# Editing a nanobody against a Pontibacter sugar-binding protein

The target is a sugar-binding protein from Pontibacter actiniarum, possibly a single domain of it: MYTAPNLITIVSKENLDDYNGHPNKREIILENGLVKQKITYDDAYFWSYTDTIDYYYDAARRLQRTRQRTKHYVIERNYAFDAKGNLRSILGEKKDRYDNTVVGTTEEHFGGYDDKPNPLKGICLWQDLLYLTLSANNFTSYSYRGDKGFRDITWTLAYDENGNADFSK

The starting binder is a nanobody, numbered sequentially along its chain: EVQLVESGGGQVETGGSLRLSCQASGSISGALILAWFRQRPGKEREFVATIELLRETETYGSSVKGRFTISRDNAKSTVYLQMNSLKPEDTAVYYCYAFFPGAESWGQGTQVTVSS

In silico complex, binder last:
Amino acid sequence: MYTAPNLITIVSKENLDDYNGHPNKREIILENGLVKQKITYDDAYFWSYTDTIDYYYDAARRLQRTRQRTKHYVIERNYAFDAKGNLRSILGEKKDRYDNTVVGTTEEHFGGYDDKPNPLKGICLWQDLLYLTLSANNFTSYSYRGDKGFRDITWTLAYDENGNADFSK
Amino acid sequence: EVQLVESGGGQVETGGSLRLSCQASGSISGALILAWFRQRPGKEREFVATIELLRETETYGSSVKGRFTISRDNAKSTVYLQMNSLKPEDTAVYYCYAFFPGAESWGQGTQVTVSS
Repeated sequence: MYTAPNLITIVSKENLDDYNGHPNKREIILENGLVKQKITYDDAYFWSYTDTIDYYYDAARRLQRTRQRTKHYVIERNYAFDAKGNLRSILGEKKDRYDNTVVGTTEEHFGGYDDKPNPLKGICLWQDLLYLTLSANNFTSYSYRGDKGFRDITWTLAYDENGNADFSK
Repeated sequence: EVQLVESGGGQVETGGSLRLSCQASGSISGALILAWFRQRPGKEREFVATIELLRETETYGSSVKGRFTISRDNAKSTVYLQMNSLKPEDTAVYYCYAFFPGAESWGQGTQVTVSS
């Protein structure tokens, strides 16, 4: 792994000659301690492409927007937080990369926050799951509206004597 | 706290297949993340496969994609890892993981040994 100021490079050396078209290299570019860009290289066969995510922050250093560029699409997501630092919504728009036609939109809402720490806060190398790491507390409701249809999900949280959520009671 | 118990590990020859099971002590229908990790000899624990509830996605580590499949059966409160085309470098202790809002749980692990 090579590291320079504001750059983290993760390279898998396993299966370099025996991979199923999956990326073997990721670059994470930092600016002022925040992730600015993630680049994933797909080196399948004799062709290659990159998947790039740009991260934009507000003045309070909270994630405000991401722009993901894939081979065929540009996906923009806008993040809104409440005053307690809890994520309330993610609004997404997917466009064809070349003609800018809107091919889909998504709307996600999070609510019913408790006052307990989120165990995943600040644990962010799972970039596909970044949105679960952003809030200070734990949500109990989620709604999705978009290309995959509609989903409304709620939970009831119970806590053990150590303050951890307890799904066994 | 939800308890997770892995089973289905064992010894298998290169090119073989195994199916790991992870039995939860309670419902997994509300788990935001269900995942498998592994720890190879002398290495740190590493990501293998994930099911994410909210966006309904499956994600795989680059070394196992195309060979391993994660799945779940909510009625049986069980998570599975189907491992095909096994290689000696897949030898590891495999751990089941679940994340619910406000809580995470790890299994104790099951050994998989792939012989040449």

All structures and outcomes below come from computational prediction, and none has been measured.

## CDR3 and CDR1

The first edit is P101→S in CDR3, where the proline rests against the target's W155 and F167. With P101→S, predicted binding improves, and the edit is carried forward. The serine forms a hydrogen bond to the backbone of target F139. That bond need not be the cause, since the loop may simply settle better without proline's rigid ring.

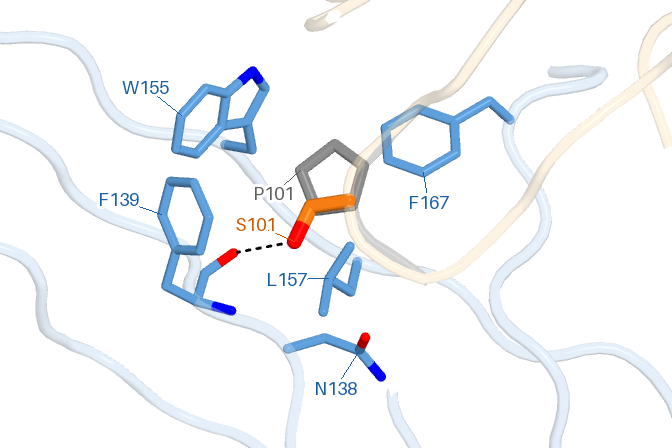
P101→S near target N138, F139, W155 and F167, with the old side chain in gray, the new one in orange and target residues in blue. Dashes in these pictures mark polar contacts in a single prediction; the description keeps to bonds found in a majority of the models.

I33→K changes a CDR1 isoleucine that touches the target's L129 and L132. The mutation severely compromises predicted affinity and is dropped. The lysine reaches target W126 and L129 and makes a salt bridge with D128, but the binder shifts, and its L32 leaves target F139 and W155. The salt bridge probably cannot repay the cost of putting a charge into a hydrophobic patch.

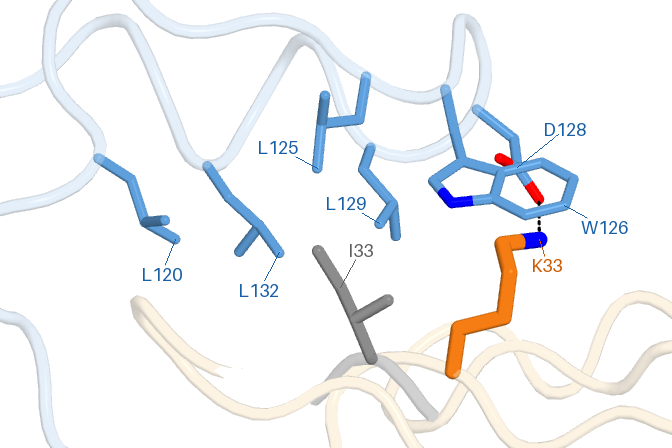
I33→K among target W126, D128, L129 and L132.

## The aromatic cluster and CDR2

L32→F/L54→F replaces two leucines. L32, in CDR1, touches target F139 and W155. L54, in CDR2, lies against target Y131, F139, Y142 and W155, and its backbone hydrogen-bonds to Y142 and R151. Relative to the best design so far, this variant is predicted to be a much poorer binder, so both leucines stay. The pose moves: F32 now meets target L120, L132 and F167, while F54 adds L132 but loses the bond to Y142. The rings may be too bulky, though this variant cannot separate their effects.

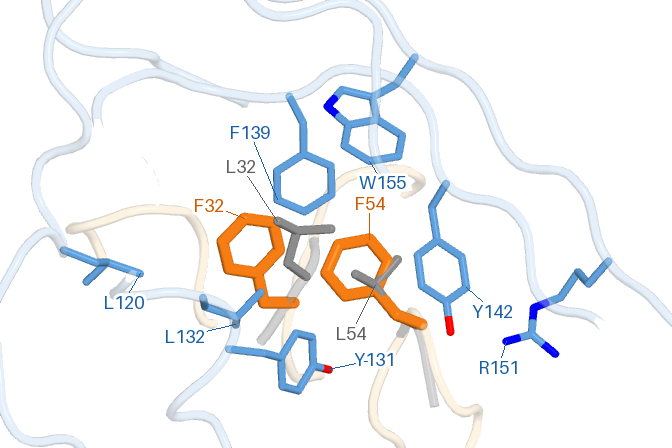
L32→F/L54→F with target L120, Y131, L132, F139, Y142 and W155.

E52→D shortens a CDR2 glutamate that touches target L129 and Y131 and hydrogen-bonds to the latter. The edit makes predicted binding stronger and joins S101 in the best design so far. The aspartate keeps the same partners in a shifted pose, so the contacts do not explain the gain. Perhaps the shorter side chain lets the loop seat more comfortably.

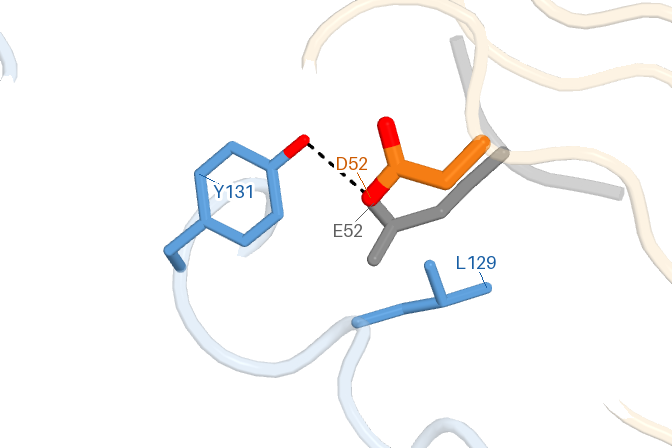
E52→D beside target L129 and Y131.

E56→G removes a CDR2 side chain that lies along target R151 and forms a salt bridge with it. With this edit, modelled binding weakens, and E56 is retained. The glycine has no lasting contact with the target. Loss of the charge pair is the likely reason, and glycine may also loosen the loop.

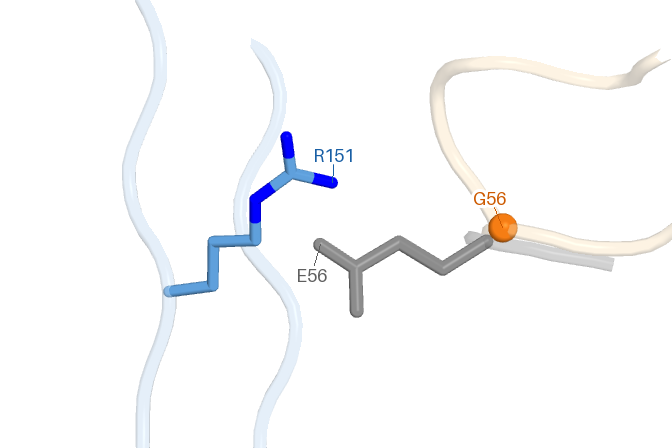
E56→G next to target R151.

## Side-chain size across the three loops

L32→G/S101→A trims two binder residues that touch target W155. L32 also contacts target F139, and S101 hydrogen-bonds to that residue's backbone. The double mutation sharply reduces predicted affinity and is discarded. In the shifted pose, G32 only grazes target L132, A101 lies against F167, and the binder's G102 loses its backbone bond to target N138. Stripping away the leucine plausibly leaves a hydrophobic gap, but neither edit is tested alone.

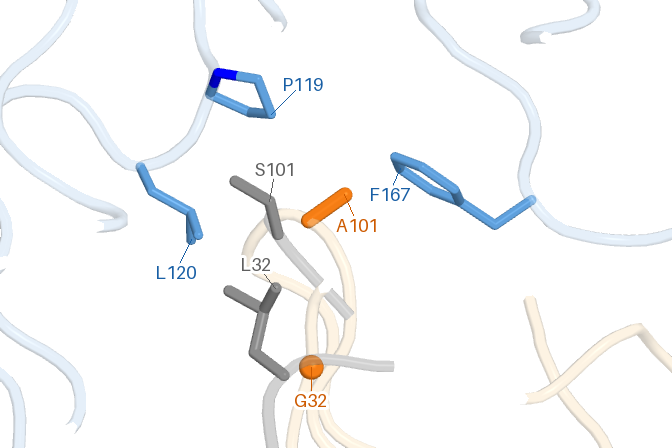
L32→G/S101→A near target P119, L120 and F167, with the old binder laid onto the new pose.

L54→W/Y97→W enlarges two aromatic or hydrophobic side chains. L54 sits against target F139, Y142 and W155, with a backbone bond to R151, whereas Y97 in CDR3 only brushes target L120. The variant is predicted to be a far poorer binder than the best design so far and is set aside. It cannot be placed reliably on the target, so there are no new contacts to interpret. Crowding at position 54 is a reasonable guess, although W97 may contribute.

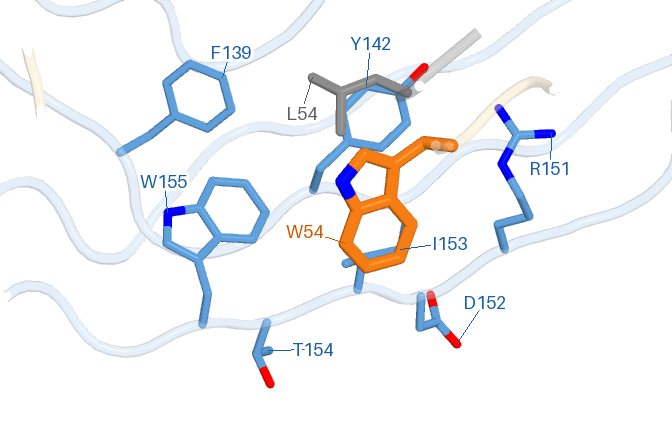
L54→W near target F139, Y142, R151 and W155, with the variant laid onto the earlier design's pose.

G30→L adds a side chain at a CDR1 position with no persistent target contact in the best design so far. The edit makes predicted binding essentially no different, and G30 stays. The leucine does reach target F167, but this contact apparently adds too little to matter.

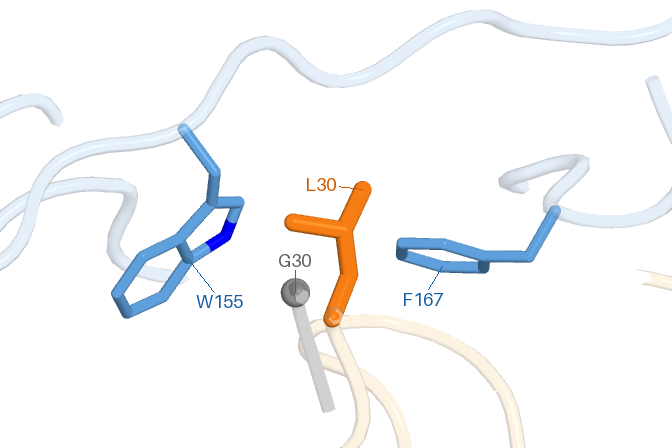
G30→L near target W155 and F167.

I33→V takes one carbon from the isoleucine that contacts target L129 and L132. With I33→V, computed binding holds steady, and the edit is not adopted. The valine keeps L129 and lets go of L132. Set beside the lysine variant, this suggests that hydrophobic character matters more here than exact size.

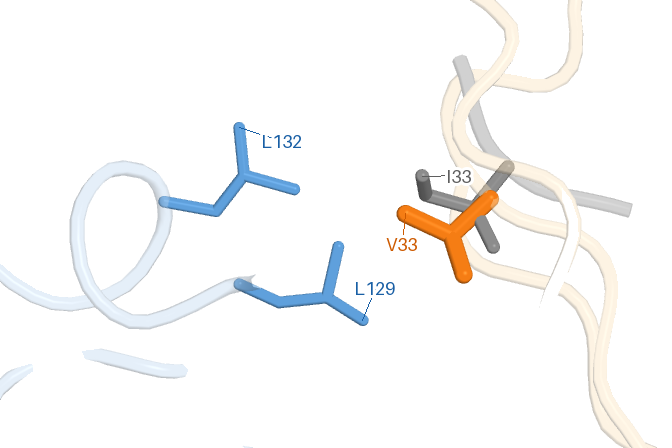
I33→V beside target L129 and L132.

S101→G removes the side chain of a serine that touches target W155 and hydrogen-bonds to the backbone of F139. The mutation spares predicted affinity, and S101 remains. The glycine merely skims target N138 and L157, while the binder's G102 loses its bond to N138 and its L32 loses F139. The serine's hydrogen bond therefore looks dispensable, which fits the idea that the earlier gain comes from removing proline.

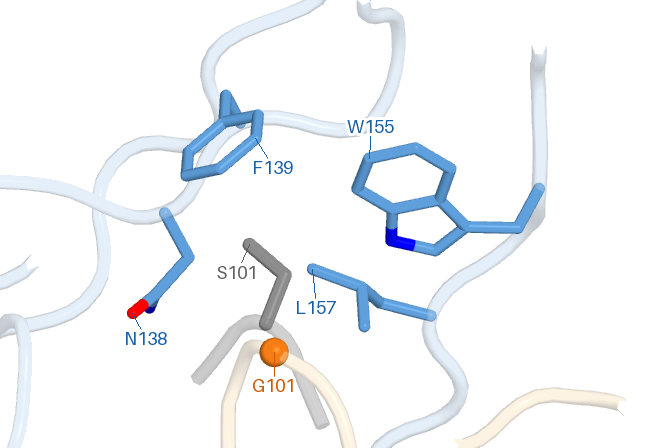
S101→G among target N138, F139, W155 and L157.

## Polar and nonpolar contacts in CDR2 and CDR1

L54→E puts a carboxylate in place of the leucine lying against target F139, Y142 and W155. Compared with the best design so far, the variant is expected to be a much poorer binder, and it is rejected. No trustworthy binding arrangement emerges. A charged group would have to shed water to sit among these rings, which is probably too costly.

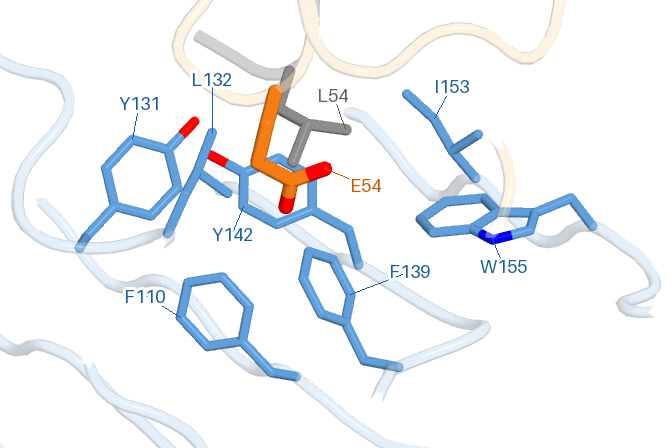
L54→E near target Y131, F139, Y142 and W155, with the variant laid onto the earlier design's pose.

S27→A/D52→G changes a CDR1 serine that only brushes target K169, together with the aspartate that touches target L129 and hydrogen-bonds to Y131. The pair makes predicted binding far weaker and is not kept. Again the binder's placement is too uncertain to read. D52 has much more contact to lose, so its removal is the likelier cause, but the variant does not isolate it.

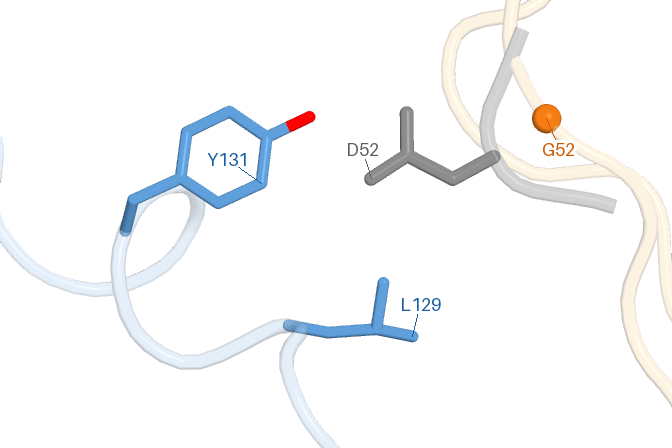
D52→G near target L129 and Y131, with the variant laid onto the earlier design's pose.

L32→I moves the branch point of the side chain that contacts target F139 and W155. With this edit, predicted binding stays about level, so L32 is left in place. The isoleucine keeps both partners and adds target L132. An aliphatic residue of this size seems to serve with either shape.

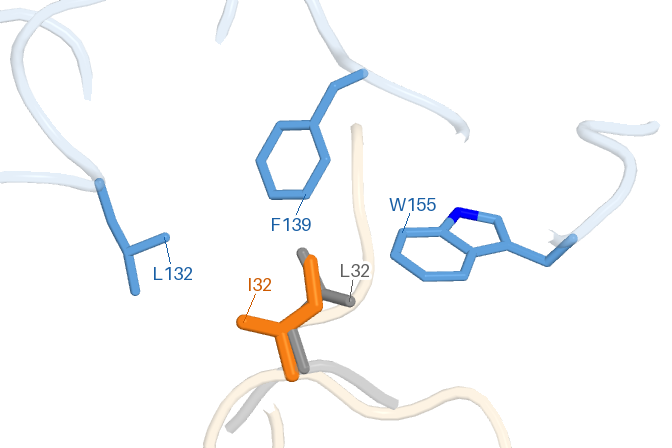
L32→I among target L132, F139 and W155.

## The rim and the aromatic cluster

S27→Q/E104→Q alters two peripheral residues: S27 grazes target K169, and E104 in CDR3 grazes target P119 and L120. The double mutation boosts predicted affinity, and both edits are carried forward. Q27 has no stable contact, and Q104 touches the same residues just as lightly. The new contacts appear elsewhere, with the binder's F37 and Y97 meeting target L125 and its F99 meeting target L132. Removing a charge beside a nonpolar surface may allow a closer fit, but neither edit can be credited alone.

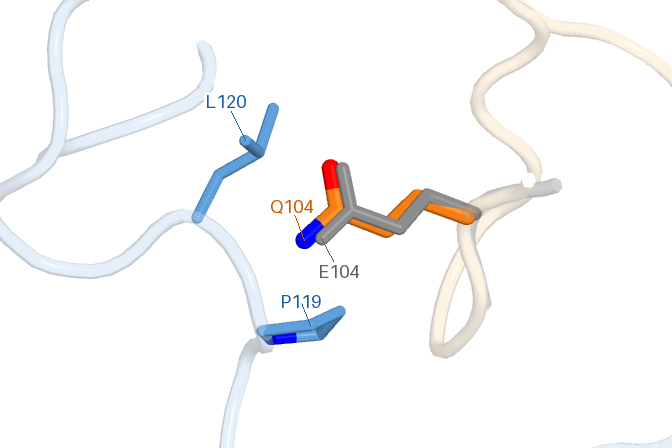
E104→Q beside target P119 and L120.

Q27→N shortens the glutamine, which has no regular partner on the target. Relative to the best design so far, the variant is modelled as an equivalent binder, and Q27 stays. The asparagine lightly touches target F167 and K169, and the binder's E56 gains a backbone bond to target K148. Position 27 probably lies too far out for the choice of amide to matter.

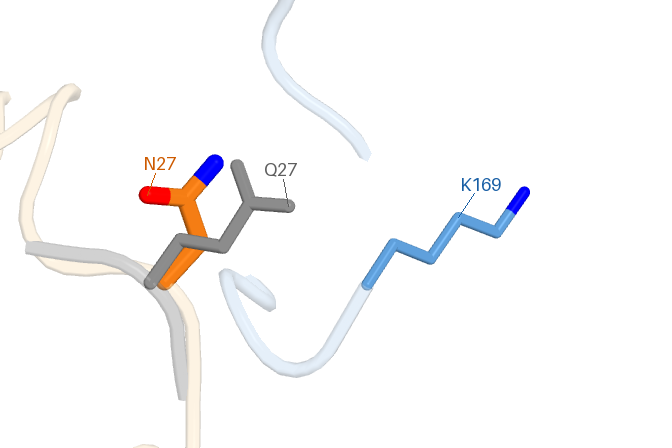
Q27→N near target K169.

L54→F, now on its own, replaces the leucine that contacts target Y131, F139, Y142 and W155. The edit makes predicted binding much weaker, and the leucine is kept. The phenylalanine retains those partners and adds target L132, but the binder's L32 loses target F139, and its F37 and Y97 lose target L125. The larger ring seems to gain local contact at the expense of the wider fit. It may also be enough to account for the earlier L32→F/L54→F result.

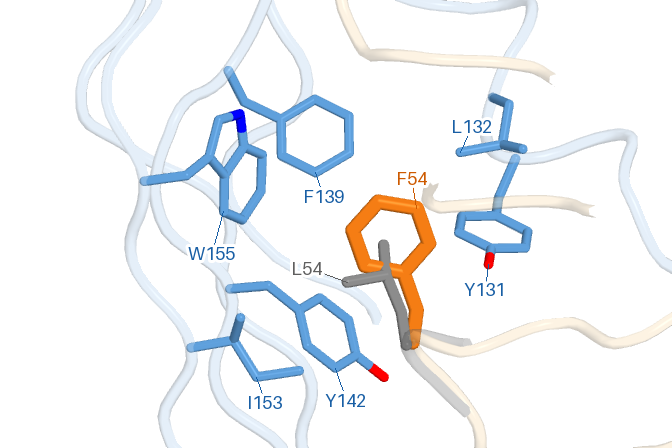
L54→F among target Y131, L132, F139, Y142 and W155.

## What the target asks of a binder

The best design overall carries S27→Q/E52→D/P101→S/E104→Q. It is predicted to bind far better than the starting nanobody, with a confidently modelled interface.

Its sequence is: EVQLVESGGGQVETGGSLRLSCQASGQISGALILAWFRQRPGKEREFVATIDLLRETETYGSSVKGRFTISRDNAKSTVYLQMNSLKPEDTAVYYCYAFFSGAQSWGQGTQVTVSS

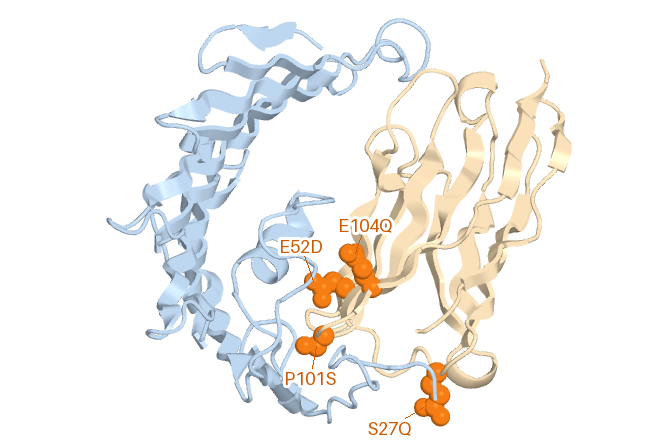
The final complex, with the target in pale blue, the binder in pale orange and side chains that differ from the start as orange spheres.

The predictions favor medium-sized aliphatic side chains against the target's hydrophobic surface. Binder position 54 is the most demanding, and leucine outperforms every replacement tried among target Y131, F139, Y142 and W155. Position 32 accepts leucine or isoleucine against target F139 and W155, and position 33 accepts isoleucine or valine against target L129.

Around this core, they favor aspartate at binder position 52, hydrogen-bonded to target Y131, and glutamate at 56, paired with target R151. Position 101 suits a small residue such as serine or glycine, and glutamines at 27 and 104 are favored as a pair. The binder's R55 also pairs with target E108, and its F99 and F100 cover target P119, L120 and F167, although these positions are untested.

The changes to avoid, by these predictions, are aromatic bulk or a negative charge at binder position 54, lysine at 33 and glycine at 56. Glycine at 32 or 52 is also suspect, though each appears only alongside another edit. An added contact is not enough to justify a change, and it can come with the loss of others across the interface.